# Mutating a minibinder against phosphoribosyl-AMP cyclohydrolase

The target was phosphoribosyl-AMP cyclohydrolase from a Flavobacteriales bacterium.

Target sequence: MISNKEVIEFQNNWANGIIKISKKYQEKSDYINETVRFVNNLYAYDEKKVLFKPTLATNPQFRLDKEGAISYFIGNNIKYNEDSGFAIKGWKKIIWENIGIEITDSCAICMGNYYFDNEVDPKLKVEFTIVLQKINNCLKLILHDSHLPYKK

Starting binder: NREERDREFERQFGRLLRNLMDLMELRRRFARSAKDKDSEDYKETMAYYRKQERAYLEHLGELVEDYLNQ

Folding the sequences together gives this model.
Amino acid sequence: MISNKEVIEFQNNWANGIIKISKKYQEKSDYINETVRFVNNLYAYDEKKVLFKPTLATNPQFRLDKEGAISYFIGNNIKYNEDSGFAIKGWKKIIWENIGIEITDSCAICMGNYYFDNEVDPKLKVEFTIVLQKINNCLKLILHDSHLPYKK
Amino acid sequence: NREERDREFERQFGRLLRNLMDLMELRRRFARSAKDKDSEDYKETMAYYRKQERAYLEHLGELVEDYLNQ
Repeated sequence: MISNKEVIEFQNNWANGIIKISKKYQEKSDYINETVRFVNNLYAYDEKKVLFKPTLATNPQFRLDKEGAISYFIGNNIKYNEDSGFAIKGWKKIIWENIGIEITDSCAICMGNYYFDNEVDPKLKVEFTIVLQKINNCLKLILHDSHLPYKK
Repeated sequence: NREERDREFERQFGRLLRNLMDLMELRRRFARSAKDKDSEDYKETMAYYRKQERAYLEHLGELVEDYLNQ
């Protein structure tokens, strides 16, 4: 059974993981291995189909396998030429703002905003919808949909 | 013209080569510092590095071939 506390803890682990990847990149440390661990621990690609639409992806728009997800986060993959690496943009602080969390017997469904701060650019507001499932007693993403807010 | 063609080749070749060399350096550091080379994390990360390095090397070769056949 999934609890609200476990969902919040997952979101904190995700945020801290992105920040750690950014820090390792800036330090010229092994951010690639860190990203492999991040994806393996938080996304269910090894266990199930994962539906991932990252914020800054257009071609290909969807990242339905692990390689595409890793490329989105750290770039430097010629197969995904547009990827500049979302996770290596120097993020220092990431805050989740849930508008709703709905927990069923099988999953947790969350919707809201999250805010990214790297201390040099304007703070980035992003809208999310995520679905989490408990796999081997650990929450993992089976759906991650992320978009910039609508602008007129 | 020939001058613009040579300049574009040099720019593209340099970019791809730098990316390849950066990956190779990161891979060597990772391999030296890894504590458990039998772990799935290590194997998966090494496979990722090798795949990307091979892809850049292939594109470098294609770029040279295209330039020489102009």

All structures and binding effects described here were computed, not measured.

## Thr45Asn

With asparagine in place of the binder's Thr45, predicted binding fell sharply. Threonine, on the second helix, had packed against and hydrogen-bonded to target Asn33. The mutant had no reliable docked structure, so threonine's compact, branched shape may have mattered. The starting design remained the baseline.

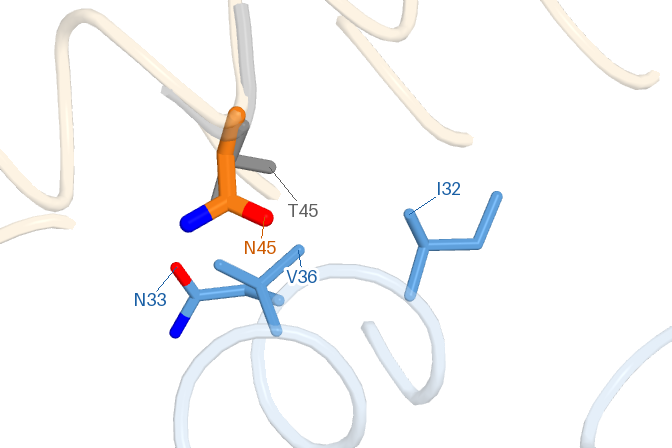
Thr45Asn laid onto the earlier pose near target Ile32, Asn33 and Val36, with the old side chain gray, the new one orange and target residues blue. In every panel, a dashed line is a polar contact in that particular model; a bond that most other predictions lack is treated as absent in the text.

## Tyr56Phe and His59Ala

Introduced into the second helix, phenylalanine in place of Tyr56 and alanine in place of His59 were predicted to be neutral. Phenylalanine lost the hydrogen bond to target Asn76 but still packed against Asn76 and Ile78, while alanine only grazed Ile78. Neither the hydroxyl nor the histidine seemed essential, and the baseline stood.

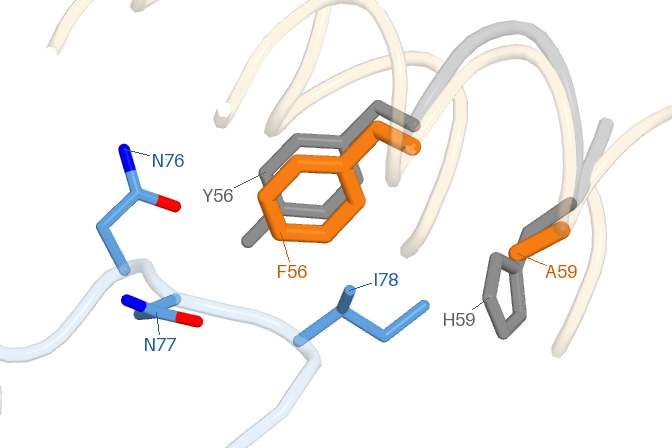
Tyr56Phe and His59Ala beside target Asn76, Asn77 and Ile78.

## Tyr49Ile and Gln52Met

Isoleucine in place of Tyr49, with methionine in place of Gln52, seemed to enhance predicted affinity. These second-helix positions gave up hydrogen bonds to target Asp30 and Glu67, respectively. Isoleucine still packed against target Ile32, which binder Thr45 now also reached, and methionine lay against Glu67 and Asn77. Nonpolar packing may have outweighed the lost bonds. The pair entered the baseline.

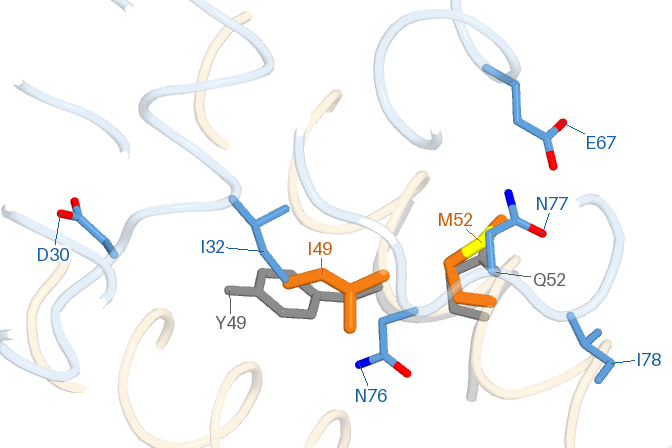
Tyr49Ile and Gln52Met among target Asp30, Ile32, Glu67 and Asn77.

## Leu26Gln

For glutamine in place of Leu26, the predicted change in binding was an increase. On the first helix, leucine had packed against target Tyr31; glutamine touched both Tyr31 and Ile32, perhaps through its longer reach. Binder Tyr56 also gained packing and a backbone hydrogen bond at target Asn77. This mutant became the baseline.

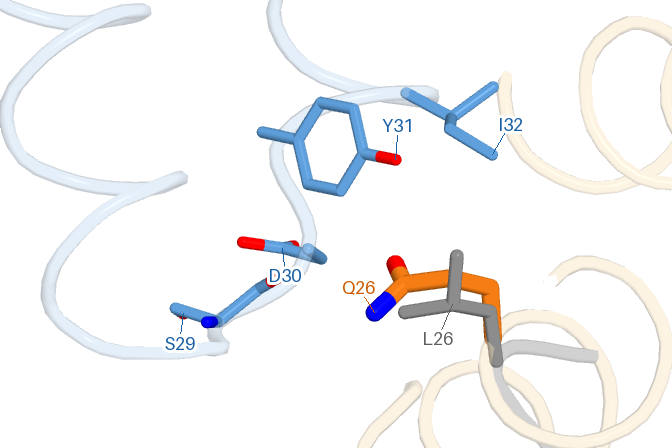
Leu26Gln near target Tyr31 and Ile32.

## Phe30Arg and Tyr48Leu

Together, arginine in place of Phe30 and leucine in place of Tyr48 were a setback for predicted binding. Arginine kept the packing on target Asp30 and Asn33 and added a salt bridge to Asp30, but leucine and binder Thr45 both lost touch with target Ile32. That lost packing may have outweighed the new charge pair. Both were dropped.

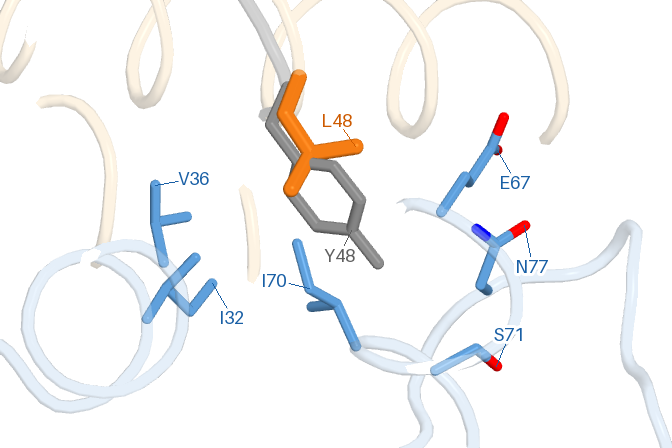
Tyr48Leu facing target Ile32, Glu67 and Ile70.

## Asp22Glu and Ala55Leu

Glutamate in place of Asp22, with leucine in place of Ala55, appeared to leave modelled affinity intact. Both original residues had barely reached the target. Glutamate hydrogen-bonded to its Tyr31, and leucine packed against its Ile78 and Lys79, yet the added contacts brought no clear benefit. Neither was kept.

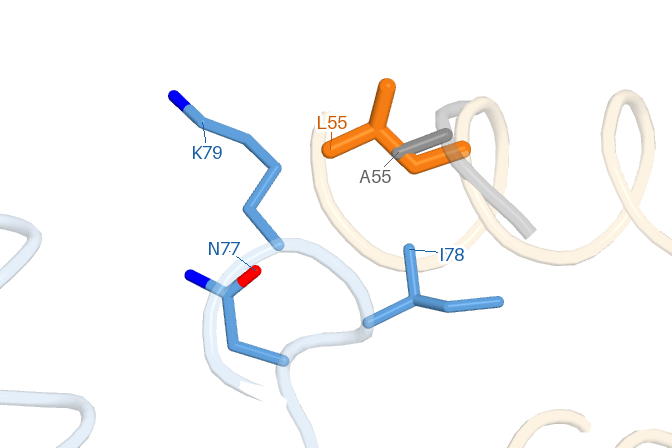
Ala55Leu beside target Ile78 and Lys79.

## Thr45Leu and Lys51Tyr

The computed effect of leucine in place of Thr45 and tyrosine in place of Lys51 was a large decrease in binding. Threonine's contacts with target Ile32 and Asn33 and lysine's salt bridge to target Glu67 gave way to an uncertain binding mode. Either mutation could have been responsible, though position 45 had already looked sensitive. The baseline held.

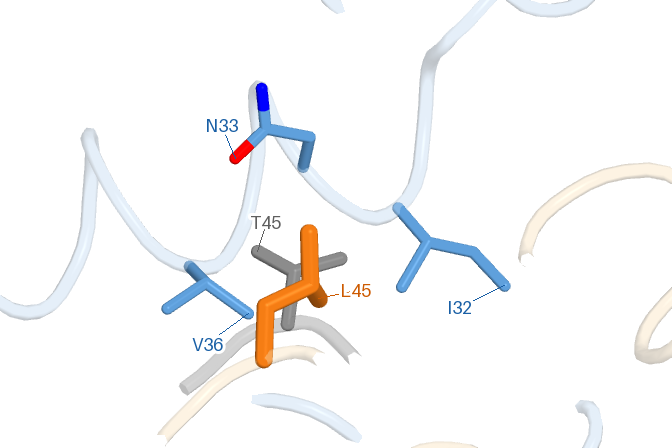
Thr45Leu near target Ile32, Asn33 and Val36.

## Arg29Tyr and Asp41Gln

In this binder, tyrosine in place of Arg29 and glutamine in place of Asp41 improved predicted binding. Position 29 traded a hydrogen bond to the backbone of target Lys28 for ring packing against the loop residues Ser29 and Asp30. Glutamine, like aspartate, bonded to target Asn33 and packed against Arg37. Binder Asn19 and Gln26 gained backbone-mediated hydrogen bonds to target Asn76 and Ile32, respectively. The pair may have seated the first helix better, and both joined the baseline.

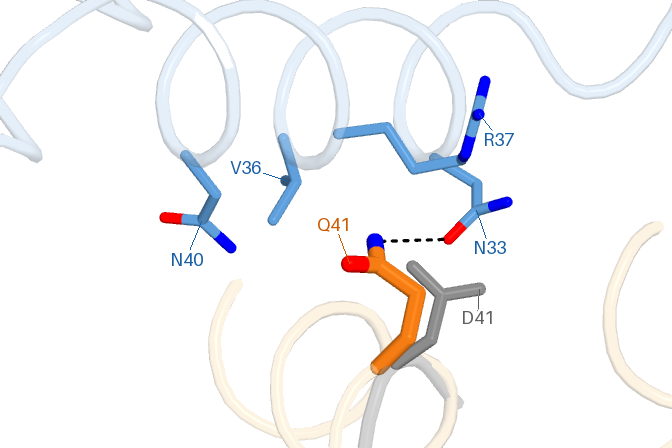
Asp41Gln beside target Asn33, Val36, Arg37 and Asn40.

## Asn19Tyr and Glu44Tyr

Tyrosine in place of both Asn19 and Glu44 seemed to diminish predicted affinity. Position 19 still packed against target Asn76 but lost its backbone hydrogen bond. At 44, the ring packed against target Val36, Lys66 and Ile70, forfeiting the hydrogen bond to Asn40 and salt bridge to Lys66. Packing apparently could not replace these polar links, and the mutant was discarded.

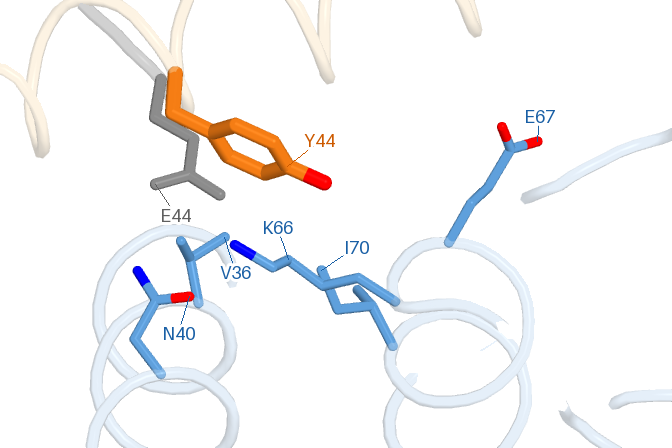
Glu44Tyr among target Val36, Asn40, Lys66 and Ile70.

## Ala31Ile and Glu44Asp

Predicted binding decreased with isoleucine in place of Ala31 and aspartate in place of Glu44. Binder position 31 made no lasting target contact either way. Aspartate kept the links to target Asn40 and Lys66 but lost Val36, while binder Thr45 lost target Ile32. Glutamate's length may therefore matter alongside its charge, although position 31 could have acted indirectly. Neither mutation was retained.

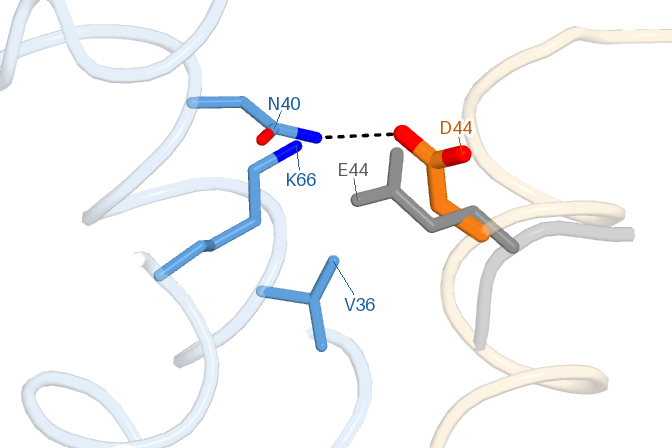
Glu44Asp near target Val36, Asn40 and Lys66.

## Arg50Glu

Introduced alone, glutamate in place of Arg50 was a neutral change for predicted binding. Neither side chain made steady contact with the target, which probably explains why reversing this second-helix charge mattered so little. Arginine stayed.

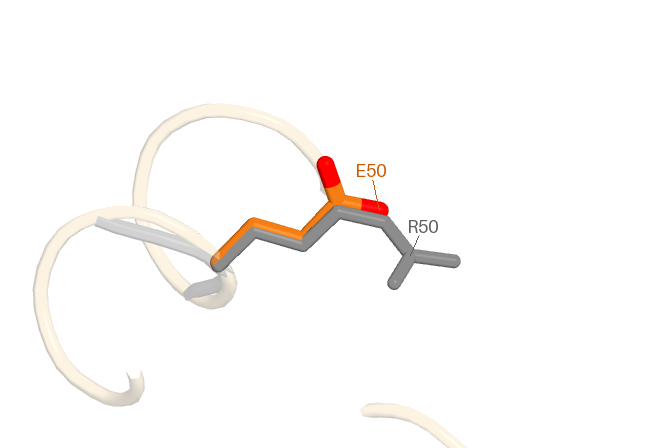
Arg50Glu, with no target residue close enough to draw.

## Leu23Val and Tyr48Phe

Valine in place of Leu23, with phenylalanine in place of Tyr48, appeared to diminish modelled affinity greatly. The shorter valine nearly lost contact with target Asn76, while phenylalanine still packed against target Ile32 and Ile70. Binder Asn19, Thr45 and Met52 also lost contacts, and Lys51 approached the like-charged target Lys79. The interface seemed to have shifted, though neither mutation could be singled out. Both were rejected.

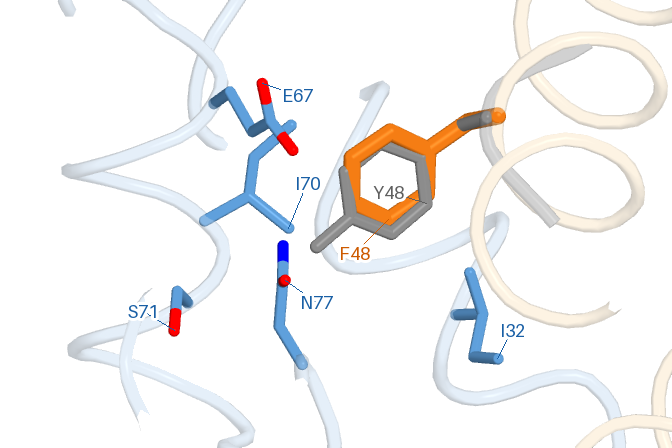
Tyr48Phe facing target Ile32, Glu67 and Ile70.

## Met21Ala and Asp22Glu

The predicted binding change for alanine in place of Met21 and glutamate in place of Asp22 was negligible. Position 21 had no regular target contact before or after. Glutamate again hydrogen-bonded to target Tyr31 without evident gain, perhaps because water competes for such bonds. The baseline was unchanged.

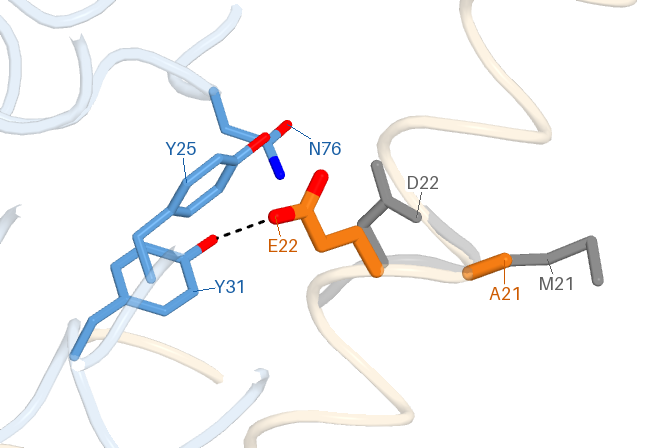
Met21Ala and Asp22Glu, shown with target Tyr25, Tyr31 and Asn76.

## Asn19Gln and Phe30Ser

On the first helix, glutamine in place of Asn19 and serine in place of Phe30 set predicted binding back. Glutamine lost the backbone hydrogen bond and most contact with target Asn76, while serine only brushed target Asn33, where the ring had packed. Thinner packing plausibly contributed, and the pair was dropped.

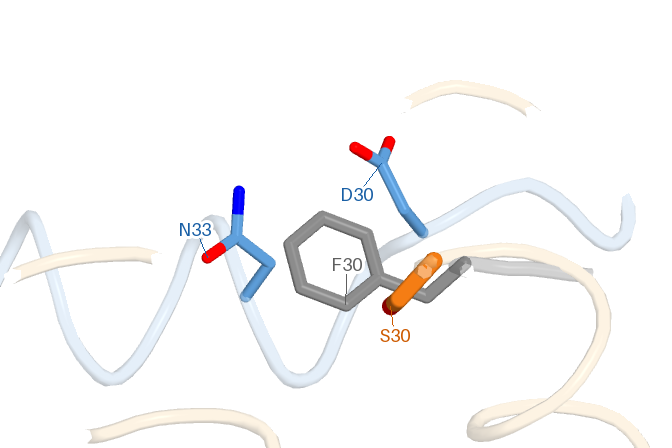
Phe30Ser beside target Asp30 and Asn33.

## Gln12Glu and Arg15Lys

Glutamate in place of Gln12, with lysine in place of Arg15, seemed to leave predicted affinity intact. Position 12 stayed clear of the target, and lysine, like arginine, only skimmed its Asn81. This stretch of the first helix looked peripheral, and neither mutation was adopted.

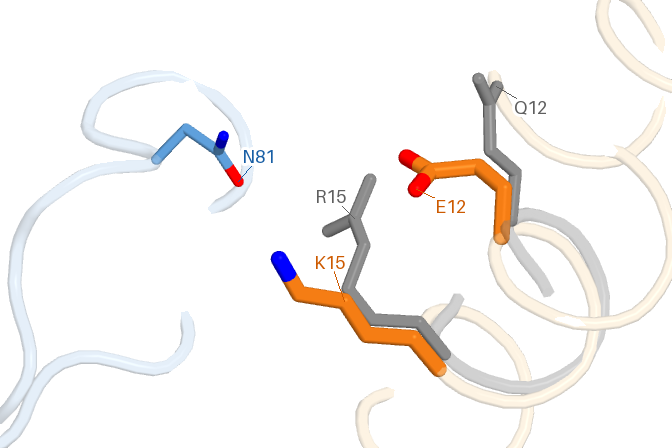
Gln12Glu and Arg15Lys, shown with target Asn81.

## Leu16Gln

With glutamine in place of Leu16, computed binding stayed about the same. Both residues merely grazed target Ile78, so there was probably little hydrophobic contact to lose. Leucine remained.

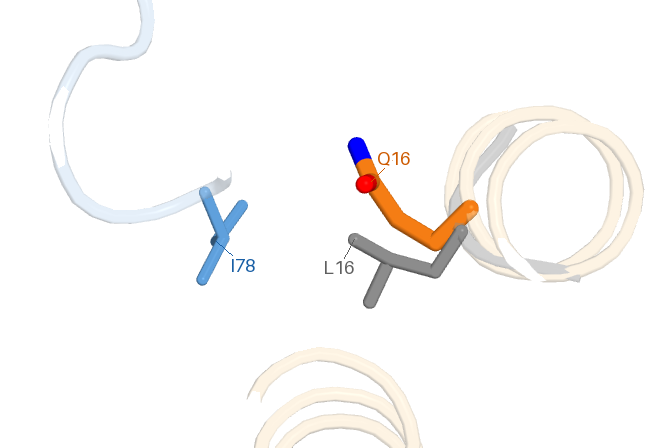
Leu16Gln near target Ile78.

## Gln26Asn and Tyr29Lys

Introduced together, asparagine in place of Gln26 and lysine in place of Tyr29 were a setback for modelled binding. The shorter amide lost its packing on target Tyr31 and its hydrogen bonds to the backbone of Ser29 and Ile32. Lysine gave up the ring's packing on target Ser29 and Asp30 and scarcely reached Lys28. Both likely loosened the hold on this segment, and the baseline stood.

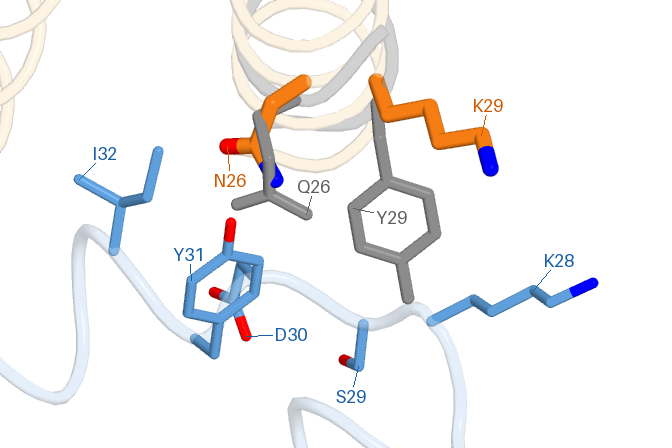
Gln26Asn and Tyr29Lys along target Lys28, Ser29, Asp30, Tyr31 and Ile32.

## Leu16Gln and Ala55Asn

Glutamine in place of Leu16, with asparagine in place of Ala55, appeared to preserve predicted affinity. Old and new residues alike made only glancing contact with target Ile78, and asparagine also brushed Lys79. This edge seemed tolerant of polar groups, but neither mutation was kept.

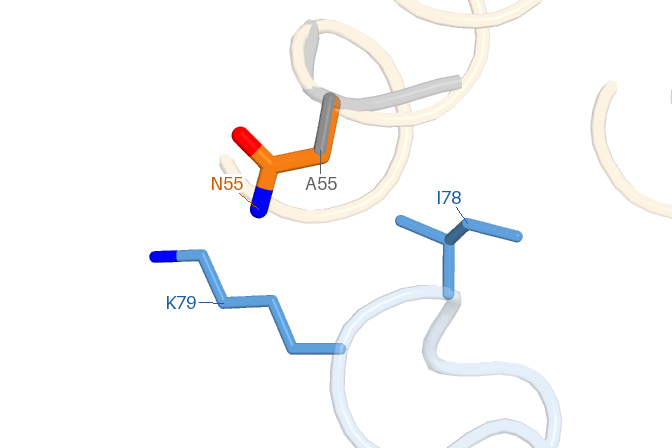
Ala55Asn beside target Ile78 and Lys79.

## Asn19Gln and Asp22Glu

For glutamine in place of Asn19 and glutamate in place of Asp22, no clear binding change was predicted. Here glutamine retained the packing and backbone hydrogen bond at target Asn76, and glutamate bonded to target Tyr31. This tolerance suggested that Phe30Ser had driven the earlier loss with Asn19Gln. The baseline stayed.

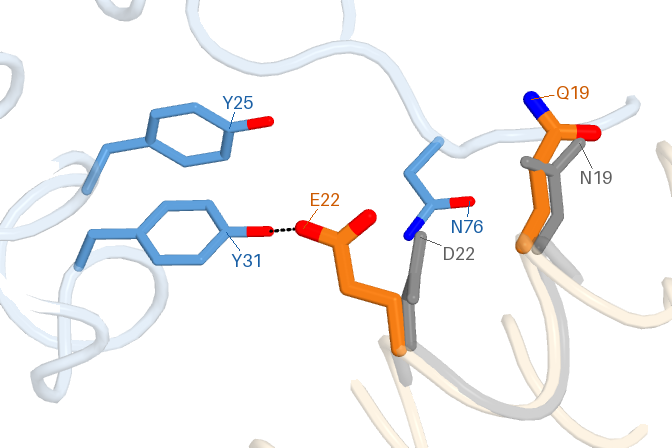
Asn19Gln and Asp22Glu near target Tyr25, Tyr31 and Asn76.

## What the predictions favor

The best design carried Leu26Gln, Arg29Tyr, Asp41Gln, Tyr49Ile and Gln52Met. It had a confidently modelled interface and was predicted to bind far better than the starting design.

Final binder: NREERDREFERQFGRLLRNLMDLMEQRRYFARSAKDKDSEQYKETMAYIRKMERAYLEHLGELVEDYLNQ

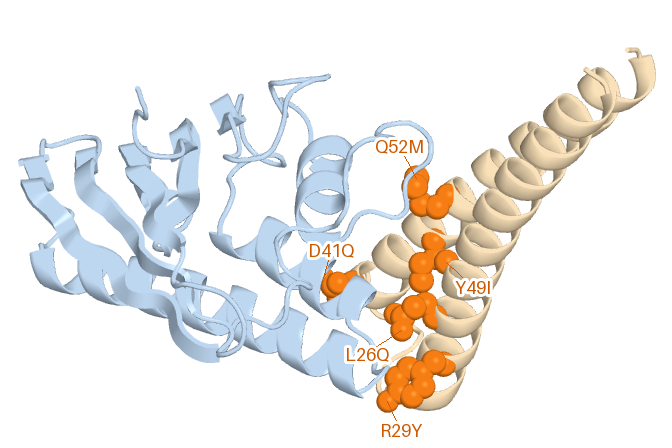
The final complex, with the target pale blue, the binder pale orange and the mutated side chains as orange spheres.

On the binder's first helix, the predictions favor glutamine at 26, long enough to bond to the target backbone, and aromatic rings at 29 and 30 against target Ser29, Asp30 and Asn33. An amide at 19 and leucine at 23 suit target Asn76.

On the second helix, they favor Thr45, Tyr48 and Ile49 gathered around target Ile32, with Met52 against target Asn77 and an aromatic ring at 56 against Asn76 and Ile78. Polar partners complete the interface: binder Gln41 for target Asn33, Glu44 for Asn40 and Lys66, and Lys51 for Glu67. Most were tested in pairs, so their individual contributions remain inferences.

The predictions argue against replacing Thr45, disturbing Glu44 or Tyr48, and shortening the side chains at 23, 26 and 30. Extra contacts from 22 and 55, and the changes tried at 12, 15, 16, 21 and 50, offered no clear predicted gain.